# Shaping a minibinder for a tRNA methyltransferase

A tryptophan sits among leucines and a proline on the surface of tRNA (guanine-N(7)-)-methyltransferase, with charged residues nearby. A 64-residue minibinder is modelled against this site. All structures and binding outcomes here come from computation, not measurement.

Target sequence: MIRQIRSFVRREGRLTTGQANALETLWPLWGLDFADPRLSELLAEPAPVTLEIGFGNGASLAAMAAARPDRRFIGIEVHRPGVGQLLQQIEQLSLTNIHILCHDAVEVLRESIPENSLDGVQIFFPDPWPKKRHHKRRLIQSEFIQLVCARLRPEGQIHLATDWQDYAQQMLAVLDAEPGLKNDAGRGCFSPRPEYRPLTKFEQRGQRLGHGVWDLMYTRAALT

Starting binder: MSREEKYRDLKKVFKKLPKNTRKAAERFLEEFRKKGPTASFRIRLRMLIRSFPRKLKHLKEEYL

In silico complex, binder last:
């Protein structure tokens, strides 16, 4: 199941000249090669770290990093144009607190991220696979959430957002059923959008929460 | 070498890099100046050496 997700998200997009240049000249500063096991060394340092999975064009991650220079951020994306866009934003905003992996997120979580090491995980607008026969391709399922939860420290948070109501209901059911997670808004409830997640175009027109975007916030239970 | 001496040495060496890489590396050096040789610094320096080995390979023994 999870291997099928890799095959559906690994797509070489066409690079603009600026993205190609960023991948050549800026990747050496902010990229992290998956084959190098030093991600665990990075995570052993005490400063708080948030992981974004599937950061797309990087706007959310760049904005968070700019707002919180005291925190560390790690972004995982398989789409090279998105990585190039984030590298450009790192330069434009003069950021120093982001690392990027261009690799399958399940493999990174399983192989490179120690248990109890992340302060936060955020996954915004994962592919909803709207046709019912494709729902098994959805990233947010019990096995994946168990993997993420094991990598969070106690009291670490998961933040999901989706614009597909059906997928939002699935996310709610999966995460409410996970014994190690507490729904911050109460069981069965969606959360308000926190300020660090950028508004979508529809949200910016003054529409209320629930007009096409659902946020979910969960906290890993404290030890005992 | 003191941290300030290492900072100045690295800044001189990084002037040999392409312009965009040099600008980004200099911001990375300011973090090193403030916080010292964190894991992030070592990882970034190692990746940079791999990308520009002819210009930077001597840094491996001195800083890693």
């Amino acid at each position: 199941m999870i291997r099928q997700i890799r095959s559906f998200v690994r797509r070489e997009g066409r690079l603009t000249t600026g993205q190609a240049n960023a991948l050549e000249t800026l990747w050496p500063l902010w990229g992290l090669d998956f084959a190098d096991p030093r991600l665990s060394e990075l995570l052993a340092e005490p400063a708080p770290v948030t992981l974004e999975i599937g950061f797309g064009n990087g706007a959310s991650l760049a904005a968070m990093a700019a707002a919180r220079p005291d925190r560390r951020f790690i972004g995982i994306e398989v789409h090279r144009p998105g990585v190039g866009q984030l590298l450009q934003q790192i330069e434009q905003l003069s950021l120093t607190n982001i690392h990027i992996l261009c690799h399958d997120a399940v493999e990174v979580l399983r192989e490179s991220i120690p248990e109890n090491s992340l302060d936060g995980v955020q996954i915004f607008f994962p592919d909803p696979w709207p046709k019912k026969r494709h729902h098994k391709r959805r990233l947010i399922q019990s096995e994946f959430i168990q993997l993420v939860c094991a990598r969070l420290r106690p009291e670490g948070q998961i933040h999901l957002a989706t614009d597909w109501q059906d997928y939002a209901q699935q996310m709610l059911a999966v995460l409410d059923a996970e014994p190690g997670l507490k729904n911050d808004a109460g069981r069965g409830c969606f959360s308000p959008r926190p300020e660090y997640r950028p508004l979508t175009k529809f949200e910016q027109r003054g529409q209320r929460l629930g007009h096409g975007v659902w946020d979910l916030m969960y906290t890993r239970a404290a030890l005992t | 070498m003191s941290r300030e001496e290492k900072y100045r040495d690295l800044k001189k060496v990084f002037k040999k890099l392409p312009k965009n890489t040099r600008k980004a590396a200099e911001r990375f050096l300011e973090e090193f100046r403030k916080k010292g040789p964190t894991a992030s610094f070592r990882i970034r320096l190692r990746m940079l050496i791999r990308s520009f080995p002819r210009k930077l390979k001597h840094l491996k023994e001195e800083y890693l």

Each round is compared with the parent sequence, the best design up to that point. Substitutions are always in the binder.

## Round 1

Binder L48 rests on target L29, and binder R50 forms a salt bridge with target D36. Which way does binding move with L to K at position 48 and R to Y at position 50?

Downward, by prediction, and the variant cannot be placed reliably. Losing either the hydrophobic contact or the charge pair could be responsible.

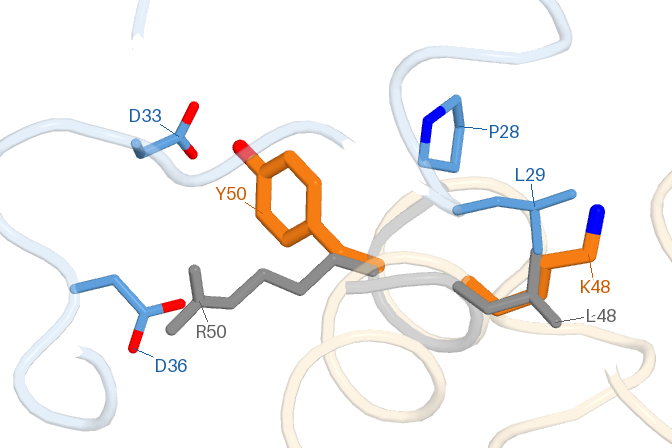
L to K at position 48 and R to Y at position 50 near target P28, L29, D33 and D36, with old side chains gray, new ones orange and target residues blue. The close-ups each come from a single predicted structure, whose polar contacts are dashed; the discussion ignores those that don't recur across predictions.

## Round 2

Binder A24 lies against target L29. Is A to W at position 24 worth synthesizing for tighter binding?

No, it is expected to bind worse. No dependable pose emerges, perhaps because tryptophan is too bulky for the space alanine occupies.

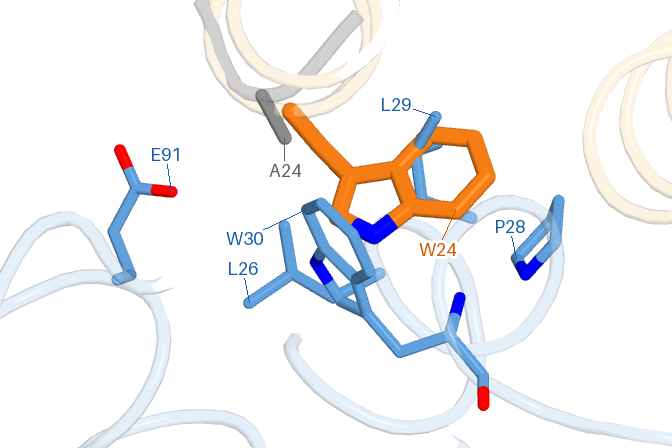
A to W at position 24, overlaid on the parent's pose near target L29 and W30.

## Round 3

Binder R44 leans on target W30. If the binder carried R to K at position 44, would binding strengthen?

No, it is predicted to weaken, and the pose becomes uncertain. Lysine keeps the charge, so arginine's flat guanidinium group may be what suits this spot beside an aromatic ring.

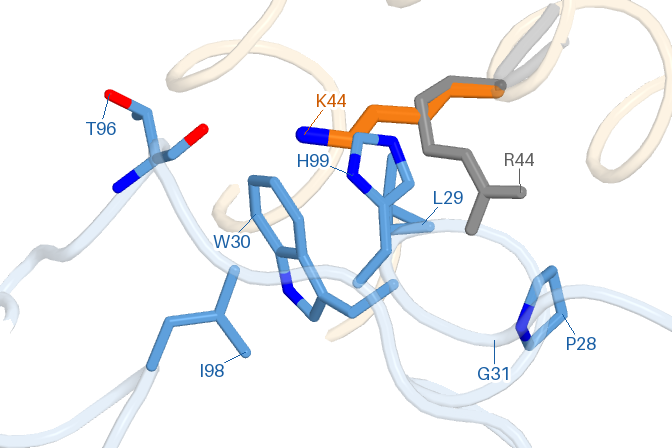
R to K at position 44, overlaid on the parent's pose near target W30, T96 and H99.

## Round 4

Binder I43 touches target R38 and L42, while binder M47 touches target P28 and D33. Is a colleague right that I to Y at position 43 with M to N at position 47 binds more poorly?

No, modelled binding improves, and both substitutions enter the parent sequence. Y43 contacts target L32, D36, R38, L39 and L42, and hydrogen-bonds to D36 and the D33 backbone. N47 stays against target P28 and hydrogen-bonds to the G31 backbone. Broader packing and new polar contacts probably help, though the credit cannot be divided.

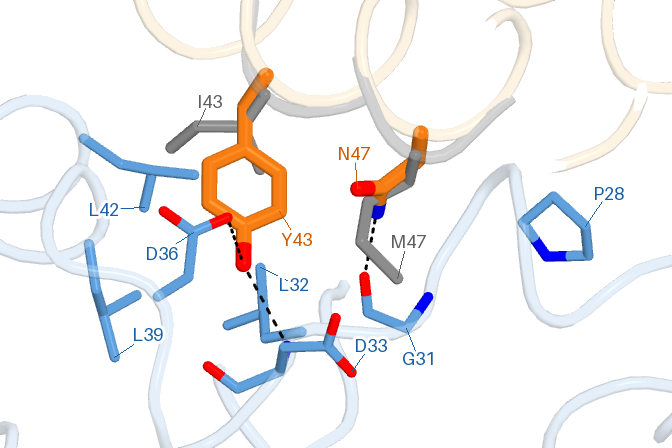
I to Y at position 43 and M to N at position 47 near target P28, G31, L32, D33 and D36.

## Round 5

Binder Y43 now packs widely and hydrogen-bonds to target D33 and D36. Does Y to F at position 43 hurt binding?

Yes, according to the prediction, which yields no trustworthy pose. Phenylalanine lacks only the hydroxyl, suggesting that this group helps anchor the ring.

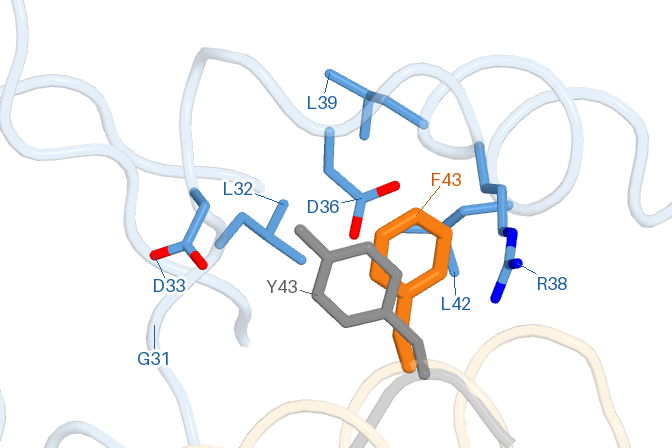
Y to F at position 43 near target L32, D33, D36 and R38.

## Round 6

Binder S51, in helix 3, sits against target P28. Where does S to P at position 51 take binding?

Sharply downward in the model, with no clear placement. Proline lacks a backbone amide hydrogen and may distort the helix that carries much of the interface.

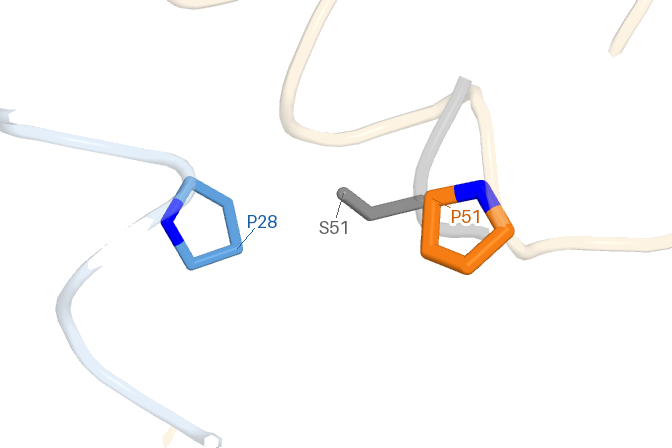
S to P at position 51 beside target P28.

## Round 7

Binder R42 is near the like charge of target R38, and binder L48 covers target L29. Is R to Q at position 42 with L to E at position 48 worth making?

No, predicted binding is far worse, and the pose is unresolved. A charge against L29 is a plausible cause, but the two effects are not separated.

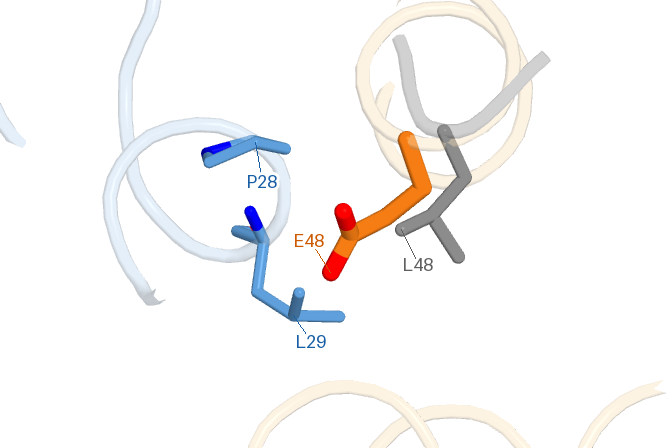
L to E at position 48, overlaid on the parent's pose near target P28 and L29.

## Round 8

Binder N20 only grazes target N21, T25 and L26. Would N to E at position 20 strengthen binding?

Yes, computed binding gets stronger, and the substitution is kept. E20 hydrogen-bonds to target N21 and T25, probably because its longer side chain reaches them more easily.

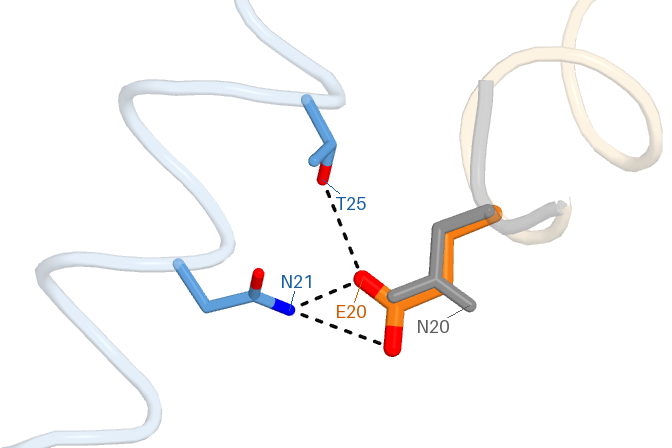
N to E at position 20 beside target N21 and T25.

## Round 9

Binder Y43 lies among target L32, D36, R38, L39 and L42. Is a colleague right to expect poorer binding from Y to H at position 43?

Yes, the prediction is much poorer. H43 keeps a hydrogen bond to target D36 but packs against only L32 and R38, and the D33 backbone bond disappears. The smaller ring seems unable to span the site.

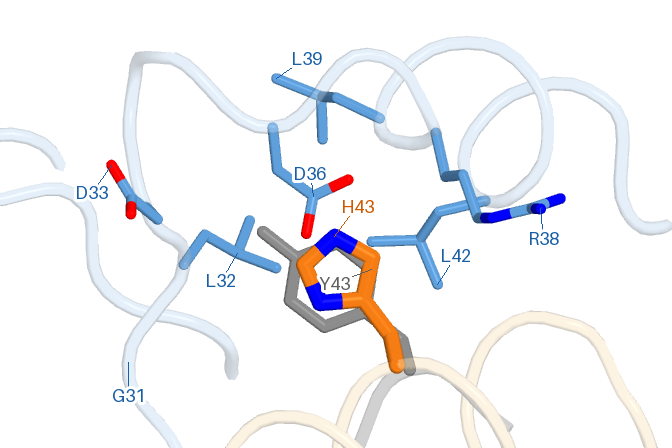
Y to H at position 43 near target L32, D33, D36, R38, L39 and L42.

## Round 10

Binder R27 pairs with target E91, touches S94 and hydrogen-bonds to the L95 backbone. Binder A39 touches target E41 and E45, with a backbone hydrogen bond to the latter. Does R to K at position 27 with A to E at position 39 hurt?

Yes, badly, in a prediction that settles on no firm pose. Lysine may fail to reproduce arginine's network, and glutamate may be repelled by the two acids. Either could explain the drop.

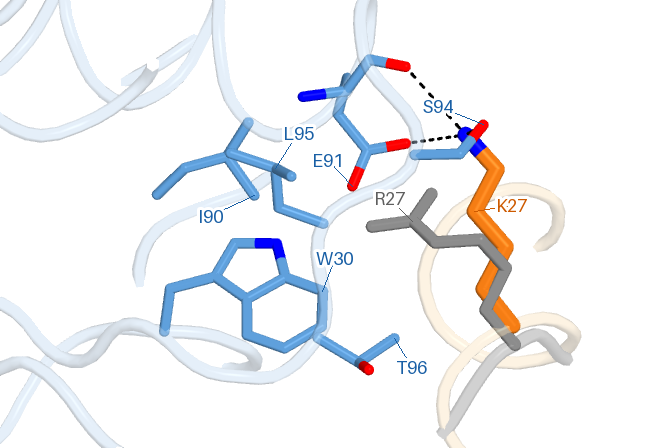
R to K at position 27 near target E91, S94 and L95.

## Round 11

Binder N47 touches target P28 and hydrogen-bonds to the G31 backbone. Which way does binding move with N to D at position 47?

Steeply downward, as modelled. D47 still touches P28 but loses the hydrogen bond and brings negative charge near target D36. Binder Y43 also loses its bond to D36 and its contact with L39. Repulsion and the loss of the amide donor are likely causes.

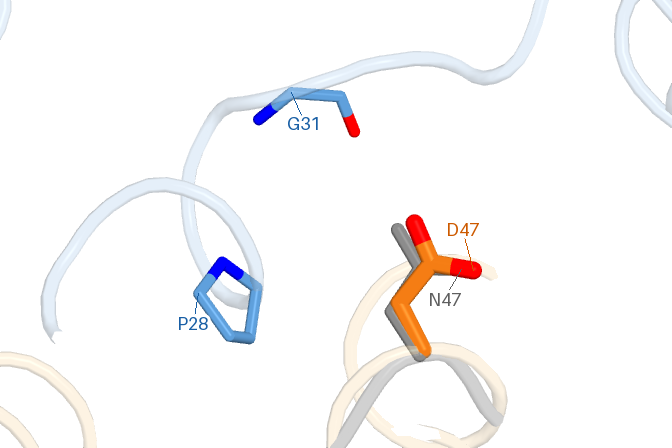
N to D at position 47 beside target P28 and G31.

## Round 12

Binder Y43 still bonds to target D33 and D36. Is Y to F at position 43 worth synthesizing now that the parent sequence carries E20?

No, it is again predicted to bind worse. F43 packs against target L32, D36, R38 and L39, but loses L42 and both hydrogen bonds. The ring alone appears insufficient.

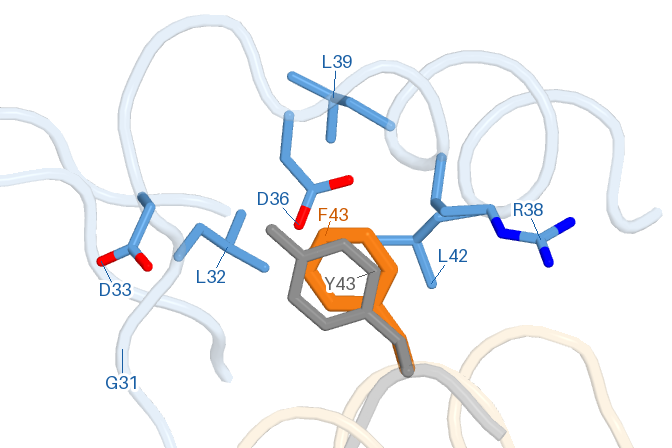
Y to F at position 43 near target D33, D36, L39 and L42.

## Round 13

Binder T21 hydrogen-bonds to the backbone of target T25. If the binder carried T to H at position 21, would it hold more tightly?

No, its predicted hold is far weaker and its position uncertain. A bulky ring may not fit where a short hydroxyl side chain meets the backbone.

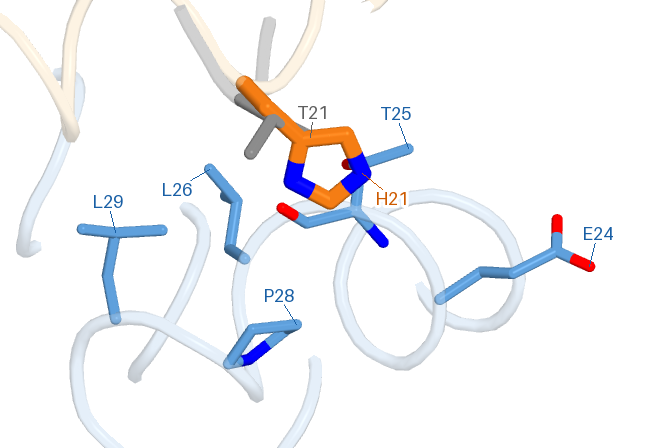
T to H at position 21, overlaid on the parent's pose near target T25 and L26.

## Round 14

Binder T38, in a loop, just brushes target E45, and binder R46 packs against target R38 despite their like charges. A colleague thinks T to V at position 38 with R to E at position 46 weakens binding. Is that so?

Yes, the model agrees. V38 stays peripheral, E46 gains a salt bridge with target R38, and binder Y43 loses contact with target L39. These contacts do not clearly explain the decline.

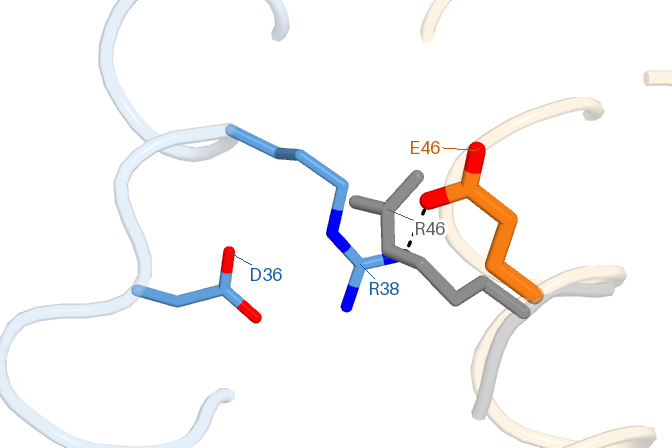
R to E at position 46 near target D36 and R38.

## Round 15

Binder S40 hydrogen-bonds to target E45 through both backbone and side chain. Does S to T at position 40 hurt binding?

No, it is predicted to help greatly, and it joins the parent sequence. T40 keeps both bonds, while binder Y43 loses its bond to target D36. The contacts do not account for the gain, though threonine's branching might steady the hydroxyl.

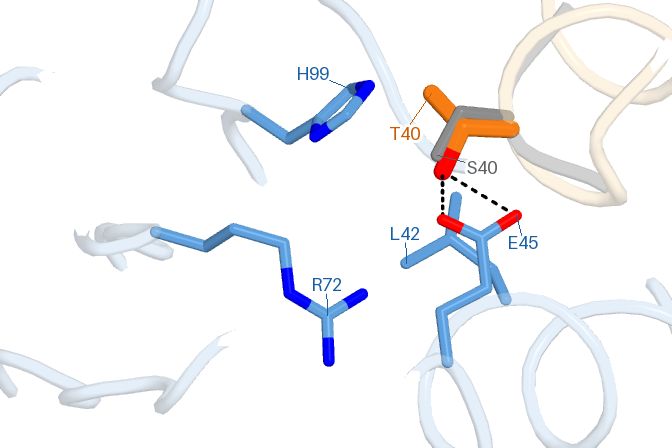
S to T at position 40 near target L42, E45, R72 and H99.

## Round 16

Binder L48 still rests on target L29. Where does binding go with L to K at position 48 alone?

Far downward, by computation, leaving no credible pose. With this substitution isolated, the likely lesson is that L29 needs a nonpolar partner.

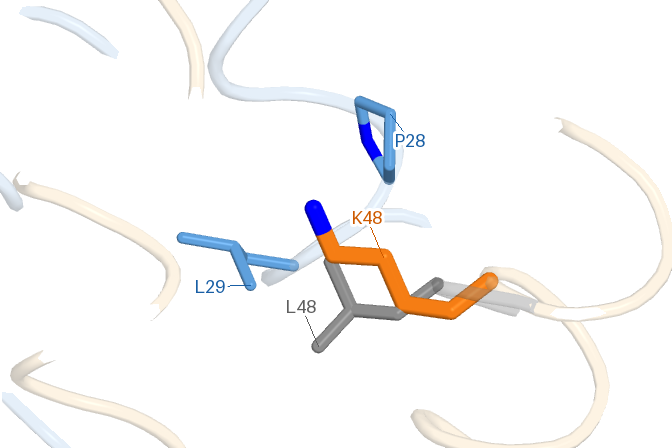
L to K at position 48 beside target P28 and L29.

## Round 17

Binder R46 lies against target R38, and binder L48 against target L29. Is R to M at position 46 with L to M at position 48 worth making?

Probably not, as predicted binding is about the same, so the parent sequence stays. M46 touches target R38 without the repulsion, and M48 touches target P28 and L29. Methionine seems an adequate nonpolar stand-in at 48, although opposing effects could cancel.

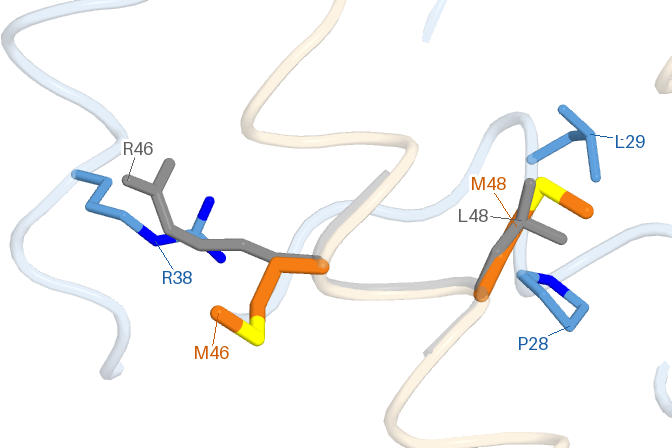
R to M at position 46 and L to M at position 48 near target P28, L29 and R38.

## What does this target want from a binder?

The best design comes from round 15 and carries E20, T40, Y43 and N47. It has a confidently modelled interface and is predicted to bind far better than the starting binder.

Final binder: MSREEKYRDLKKVFKKLPKETRKAAERFLEEFRKKGPTATFRYRLRNLIRSFPRKLKHLKEEYL

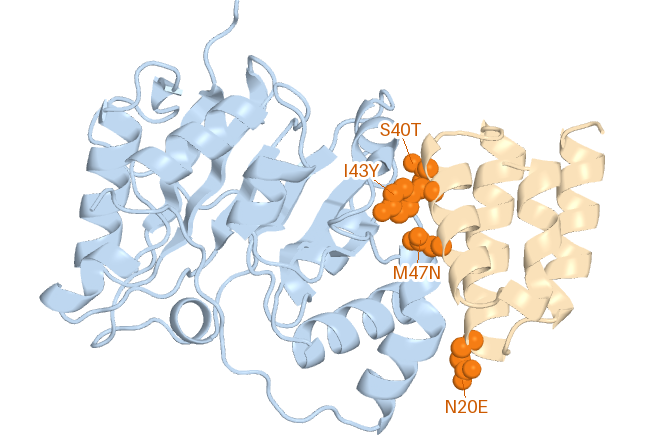
The whole final complex, with the target pale blue, the binder pale orange and side chains changed from the start as orange spheres.

The predictions favor nonpolar cover for target L29, supplied by a small A24, by F28 and by leucine or perhaps methionine at 48. Binder R44 fares better than lysine against target W30, and in the final model it also hydrogen-bonds to H99 and the T96 backbone.

Nearby, they favor tyrosine at binder position 43 for broad packing and a bond to the target's D33 backbone, with neutral asparagine at 47 facing G31. At the edges, they favor binder T40 at target E45, and binder E20 and T21 near target T25. Binder R27 and R50 keep salt bridges to target E91 and D36, though neither is tested alone.

The predictions argue against charge at binder position 48, an acid at 47, bulky rings at 21 or 24, phenylalanine or histidine at 43, and proline at 51. An extra salt bridge does not by itself ensure better predicted binding.